The target was an AAA-ATPase from Caudoviricetes.

Target sequence: MLIAFEGPDEVGKSTSAQNLSHNGKPVYNANVHNYAAVRADLANEPEVVQTFDRIDWLTHLVYRLSLPEFEWNDERVRTVFAMPDTHLVVKVHRITDEGNLAAGVEAVGEGYEPGNLDLVTQTYLHTVNLLASLNFMRNFNLFKTITVMEVYNDPASGTFEQKVILISAPGWDRLYDIDSVVDDATLLEFLRYADQRIG

Starting binder sequence: SIRRQLEILVILLSQFMPVNKENLIEVLKEEFPDISDELIEEVVNKYVKDDDIPKNEEEKKFLKKAVKAMKKNFN

Predicted complex (target, then binder):
């Protein structure tokens, strides 16, 4: 089973990719070549979980559109490819009803500009919502599933909170307890369940 | 922002299916009457580079379905 993690910095995507990979080593920045290589390696090993940490075209799309210093690079965006065997998990920081980062989210790792994390998070949300809409259409089989998880590092309790806020899965059984998906172990249980249903 | 979401929509559609520029512009003008024609044309011309895709009514019909699906998530 293949799982790709995407999202802004400090959402724990790299940790989840490491924890769920069968050898503790994710494939970094999935591209058309390494995706094909990983599919070939796992063709006869259906129980093995391999992870990707970022998808090259998706990361570049988001960062090119969210940050003013990025220049348009048609080559990296034109390397877009479908990953129909892969479960995409996008992690995002908690957003208020007004569309801003929740209080207590710190702006780190997106450079030194305070607003960069907000712009990147909003662009990931816009992008994944549009991808999710396409992924239901018969001809676009972009990912096997798309799951969006909201992440919050609660300063009062010191706990790391996660919850699912969006699912795009053909034939998804709405009887599954989505509220139970709060960590890497329960995420894996959900993705295994969904993988079996999406034949 | 409306421009950024329109840019994402145009990039995704043009990368995952063959797109005739005139068909995409016509569909976007129809589905987004509150977005200026000039902005739609600017964005499509910026990101859709292949002018050799012929007009096809079945592909335009499918394209309209895709834009309508994505429109539901437009802010």

All structures and binding outcomes were computed predictions, plausible but never measured.

## Variant 1

Leu12Lys, Met17Val, Phe62Tyr and Asn73Phe were introduced together. Binder Leu12 had touched target Leu130 and Leu131, Met17 and Phe62 had shared target Phe140, and Asn73 had hydrogen-bonded to target Ser133. The binder bearing these replacements was predicted to fall far short of the starting design, which remained the working design. It could not be placed reliably, perhaps because lysine brought a charge among the target's leucines.

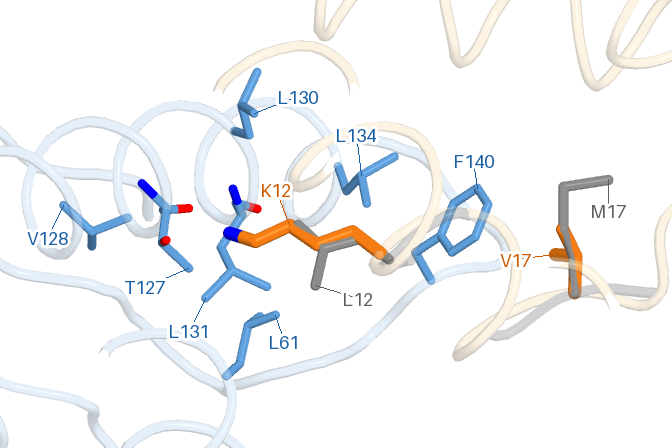
Leu12Lys and Met17Val overlaid on the earlier pose, with old side chains gray, new ones orange, and target residues, including Leu130, Leu131 and Phe140, blue. Here and below, any dashes link polar atoms that lie close in one sampled model; the description keeps to bonds found in a majority of the models.

## Variant 2

Glu7Ile, Ile8Val, Phe16Leu and Asn75Ile came next. Binder Ile8 had contacted target Leu65, His126, Thr127 and Leu130, while Phe16 had reached target Trp57, Val80, Ala82, Phe140 and Leu142. The sequence containing them was predicted to bind more loosely. Val8 lost His126, and Leu16 retained only Phe140 and Leu142, suggesting that the smaller side chains underfilled their sites.

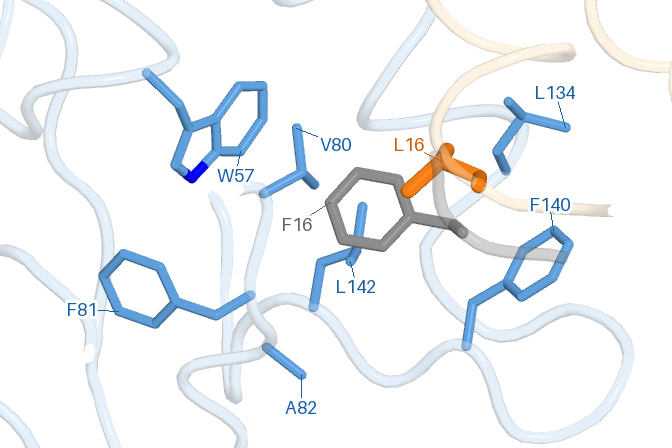
Phe16Leu among target Trp57, Val80, Phe140 and Leu142.

## Variant 3

Leu12Arg, Leu13Ile, Gln15Asp and Met70Phe altered residues lying against target Leu131, Phe140, Val80 and Leu134, respectively. This variant showed a large loss in predicted affinity. No dependable binding mode emerged; placing two charges against nonpolar surface was a plausible cause.

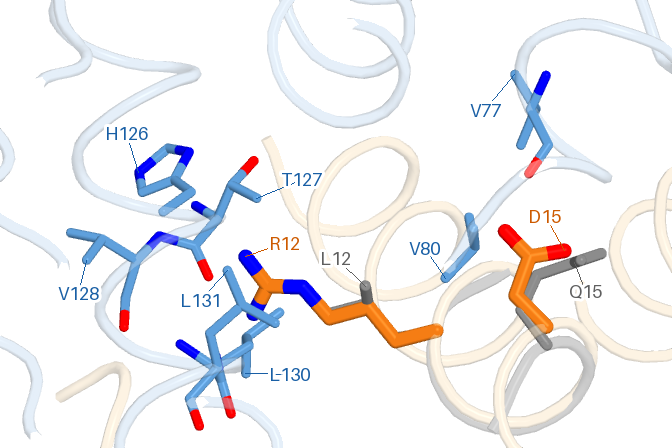
Leu12Arg and Gln15Asp overlaid on the earlier pose, near target Val80, Leu130 and Leu131.

## Variant 4

Ser1His, Arg4Leu, Ile8Asn and Met17Val were combined. Binder Arg4 had rested on target Leu65 and Thr123, and Ile8 between target Leu65 and Leu130. The resulting binder was predicted to underperform the working design. Leu4 lost Thr123, and although Asn8 hydrogen-bonded to target Thr127, that bond may not have repaid the cost of stripping water from an amide.

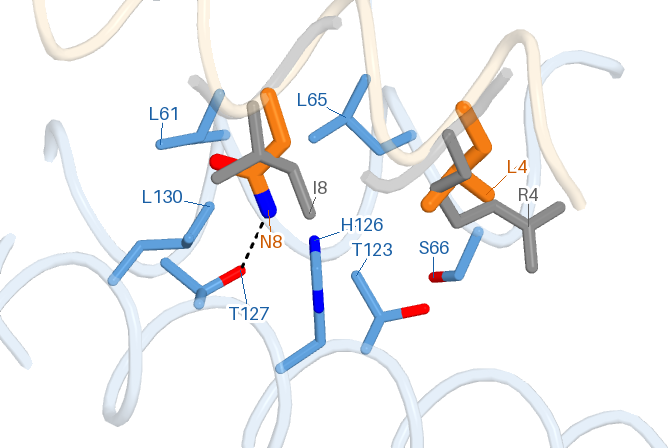
Ile8Asn and Arg4Leu beside target Leu65, Thr123 and Thr127.

## Variant 5

Gln5Met replaced a glutamine in the binder's first helix that had touched target His126. The sequence containing it was predicted to bind more tightly and became the working design. Methionine kept His126 and also reached target Leu130, so its flexible, nonpolar side chain probably extended the hydrophobic interface.

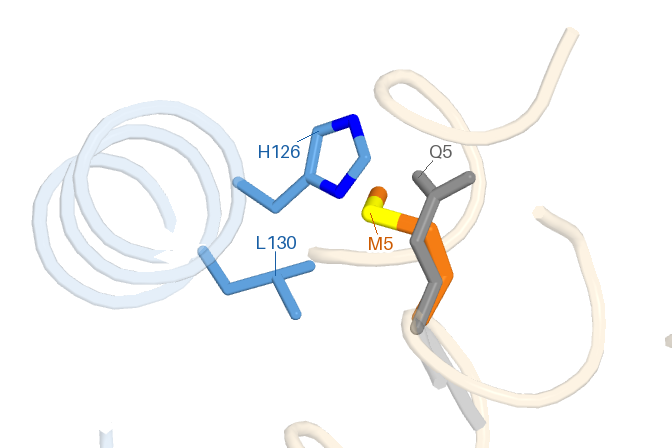
Gln5Met beside target His126 and Leu130.

## Variant 6

Ser1Phe and Lys49Glu, at peripheral loop positions, accompanied Ile11Val and Leu12Phe. In the working design, Ile11 touched target Leu61 and Leu65, and Leu12 touched target Leu131 and Leu134. Computed affinity fell sharply. The complex was too uncertain to assign contacts, although a rigid ring may have been too bulky at position 12.

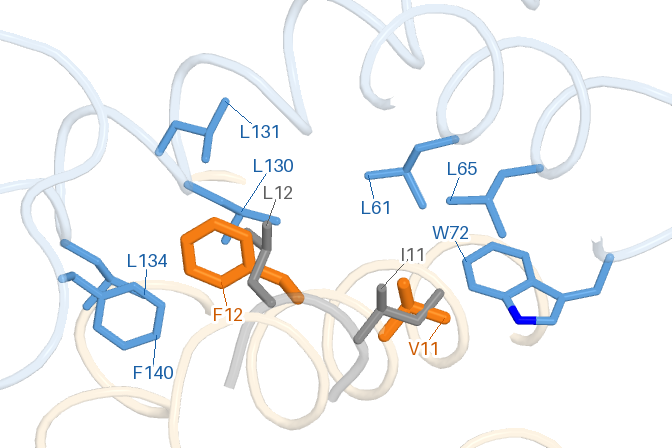
Leu12Phe and Ile11Val overlaid on the earlier pose, near target Leu61, Leu65, Leu131 and Leu134.

## Variant 7

Ala66Met lengthened a side chain in the binder's fourth helix that had faced target Met137. The binder bearing it was predicted to perform far worse than the working design. Met66 added target Phe140, but binder Leu13 lost that same residue and Ile8 lost target His126. The extra bulk probably disturbed the surrounding packing.

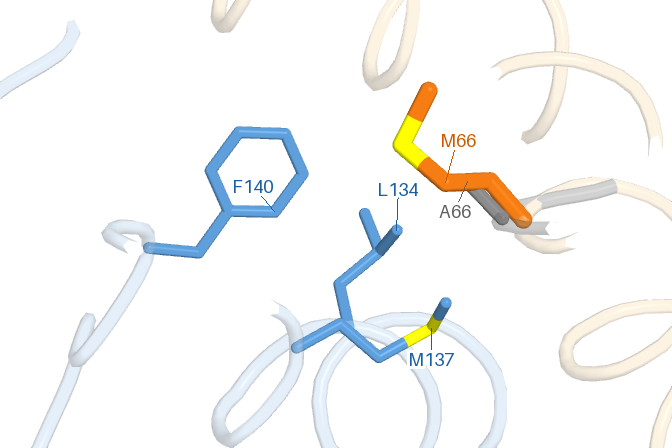
Ala66Met beside target Leu134, Met137 and Phe140.

## Variant 8

Gln15Met changed a first-helix residue that had lain against target Arg78 and Val80. The sequence containing it bound more tightly in the prediction and was carried forward. Met15 contacted target Trp57, Val77 and Val80, although binder Phe16 gave up Trp57. This nonpolar patch apparently suited a thioether better than an amide.

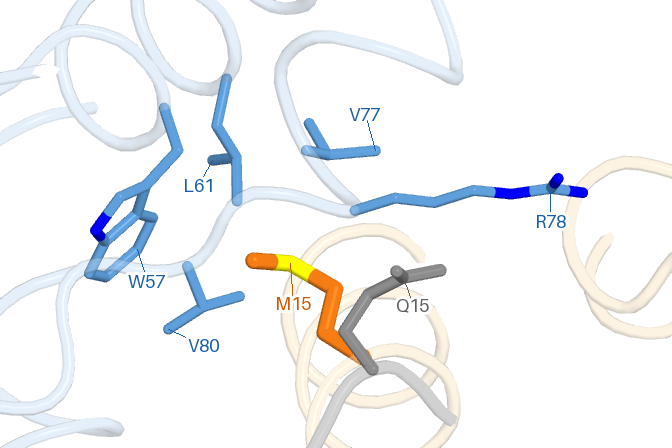
Gln15Met among target Trp57, Val77, Arg78 and Val80.

## Variant 9

Arg4Ala, Lys65Pro, Asn73Tyr and Phe74Leu were made together. Binder Arg4 and Asn73 had hydrogen-bonded to target Thr123 and Ser133, respectively, whereas the other two only grazed the target. The variant suffered a large loss in modelled affinity. Both hydrogen bonds disappeared, and proline, which lacks a backbone NH, may also have destabilized the fourth helix.

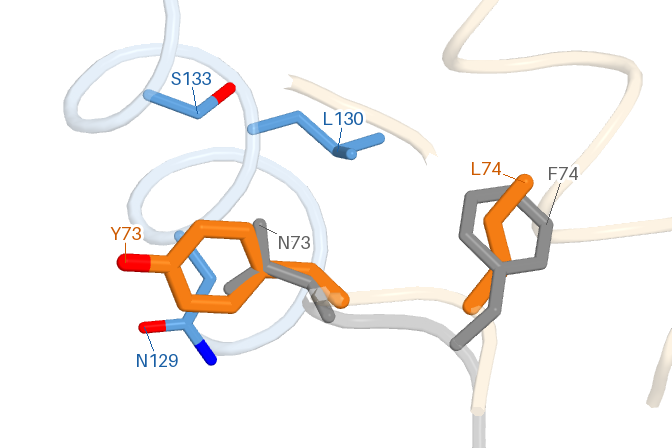
Asn73Tyr and Phe74Leu near target Asn129, Leu130 and Ser133.

## Variant 10

Phe62Leu, Lys65Glu, Met70Val and Asn73His all lay in the fourth helix. Binder Phe62 had touched target Met137, Asn139 and Phe140, Met70 had covered target Leu130 and Leu134, and Asn73 had bonded to target Ser133. The binder bearing all four was predicted to outperform the working design and succeeded it.

His73 kept the Ser133 hydrogen bond and added one to the backbone of target Asn129. Val70 retained both leucines, Leu62 lost Met137, and Glu65 stayed marginal. Binder Arg4 also gained a bond to the backbone of target Leu65. The added bonds may have helped, but no single replacement could be credited.

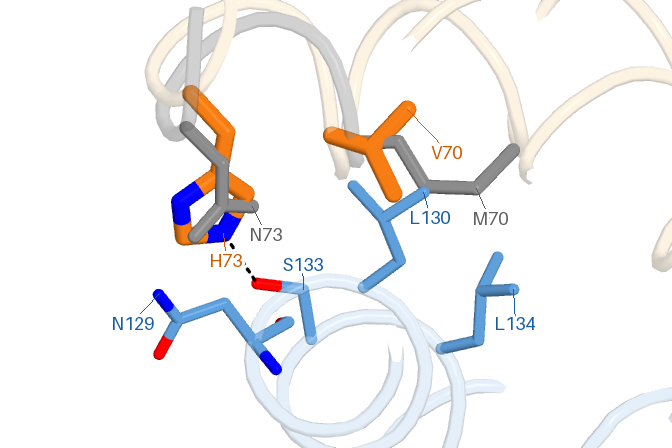
Asn73His and Met70Val against target Asn129, Leu130, Ser133 and Leu134.

## Variant 11

Arg4Gln, Glu7Gln, Ile8Asn and Phe74Glu followed. Binder Arg4 had bonded to target Leu65 and Thr123, and Ile8 had retained its four original partners; the others made only glancing contact. This sequence was predicted to bind far more loosely. Gln4 and Glu74 made no lasting contact, Asn8 lost target His126, and His73 lost target Asn129. As in variant 4, a polar residue at position 8 was a likely contributor.

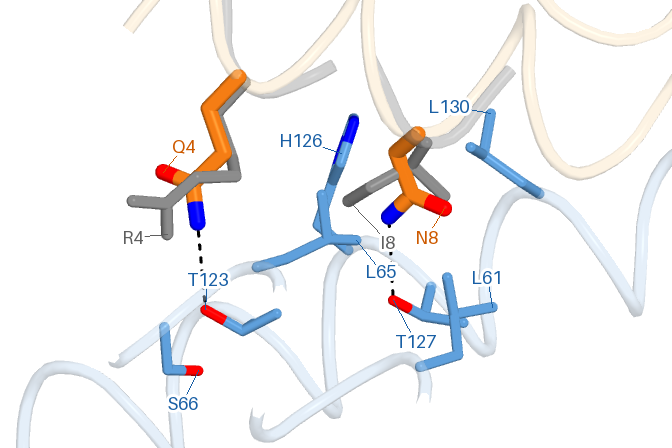
Ile8Asn and Arg4Gln near target Leu65, Thr123, Thr127 and Leu130.

## Variant 12

Ile11Ala shortened a side chain that had touched target Leu61, Leu65 and Trp72. Predicted affinity was essentially unchanged, and the working design kept isoleucine. Ala11 reached only Leu65, suggesting that the other contacts contributed little.

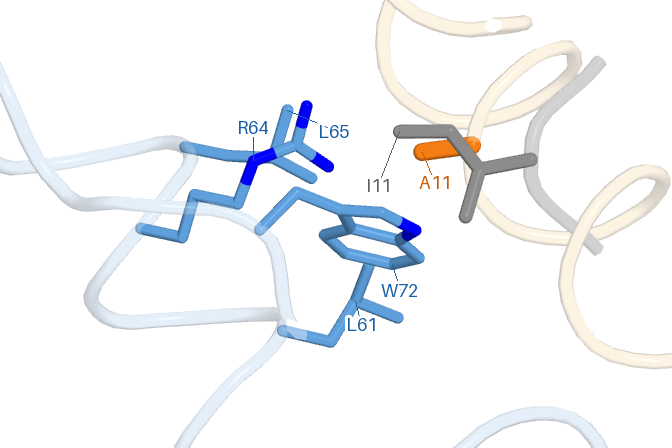
Ile11Ala near target Leu61, Leu65 and Trp72.

## Variant 13

Ala66Val placed a branched residue where alanine had met target Met137 and Phe140. The binder bearing it was predicted to underperform the working design. Val66 kept both contacts and added target Leu134, so contacts alone did not explain the decline. Together with Ala66Met, the result suggested that this position had little spare room.

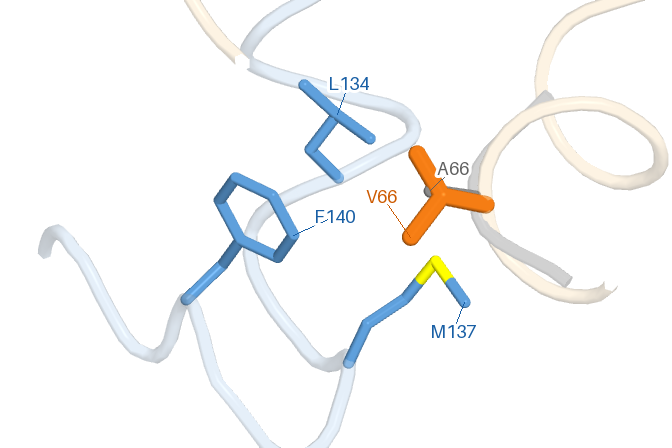
Ala66Val beside target Leu134, Met137 and Phe140.

## Variant 14

Arg4Val, Met5Tyr, Glu7Met and His73Asn were combined. Binder Arg4 and His73 had supplied hydrogen bonds, and Met5 had spanned target His126 and Leu130. The sequence containing these replacements was predicted to bind much more loosely. Val4 disengaged, Tyr5 lost His126, and Asn73 kept only its bond to target Ser133. These losses probably outweighed the closer packing of Met7 against target Leu65.

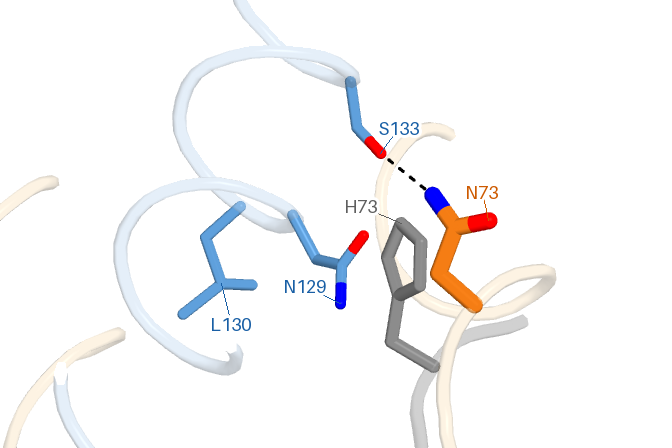
His73Asn beside target Asn129, Leu130 and Ser133.

## Variant 15

Arg4Gln alone replaced the arginine that had bonded to target Thr123 and the backbone of target Leu65. The variant showed no appreciable change in predicted affinity, and arginine was retained. Gln4 hydrogen-bonded to target Thr123 and His126, apparently an adequate substitute. This replacement by itself was therefore unlikely to explain the decline in variant 11.

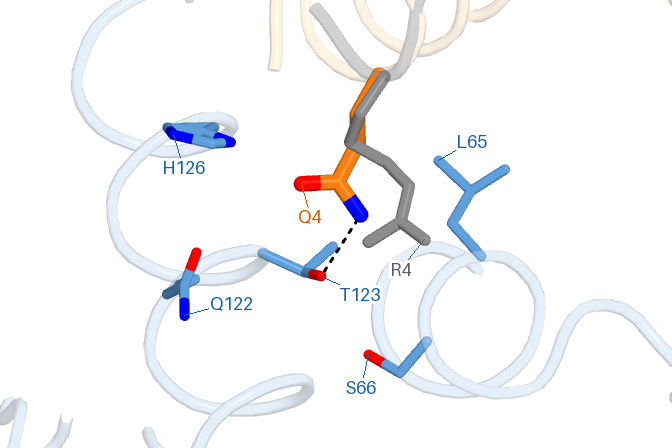
Arg4Gln near target Leu65, Thr123 and His126.

## The final design

The best design was variant 10, which carried Gln5Met, Gln15Met, Phe62Leu, Lys65Glu, Met70Val and Asn73His. It was predicted to bind far better than the starting design, through a confidently modelled interface.

Final binder sequence: SIRRMLEILVILLSMFMPVNKENLIEVLKEEFPDISDELIEEVVNKYVKDDDIPKNEEEKKLLKEAVKAVKKHFN

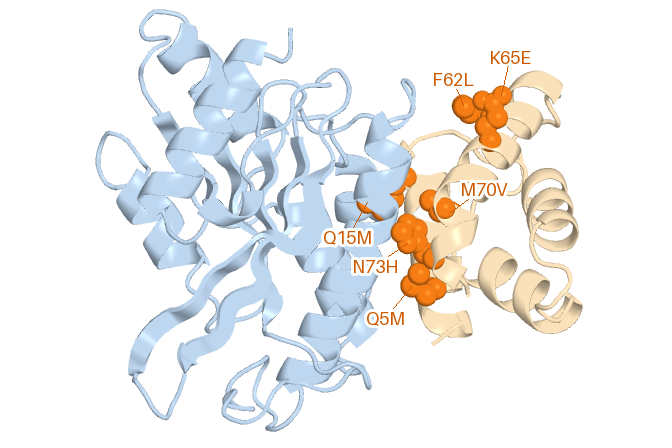
The final complex, with the target pale blue, the binder pale orange, and side chains differing from the start as orange spheres.

The predictions favored a largely nonpolar face formed by the binder's first and fourth helices. Methionine at positions 5 and 15 had the clearest support, each having helped on its own. Binder Ile8, Leu12 and Phe16 covered the hydrophobic surface around target Leu65, Leu130, Leu131 and Phe140, although their importance was inferred only from combined replacements. In the fourth helix, the favored arrangement was a small alanine at 66, aliphatic residues at 62 and 70, and a histidine at 73 bonding to target Asn129 and Ser133. Position 4 accepted either arginine or glutamine as a hydrogen-bonding residue, and position 11 tolerated alanine.

The predictions disfavored added bulk at binder position 66, even when it made new contacts. Less directly, they argued against charged or aromatic residues at 12, smaller or polar ones at 8, a smaller one at 16, and proline within the fourth helix.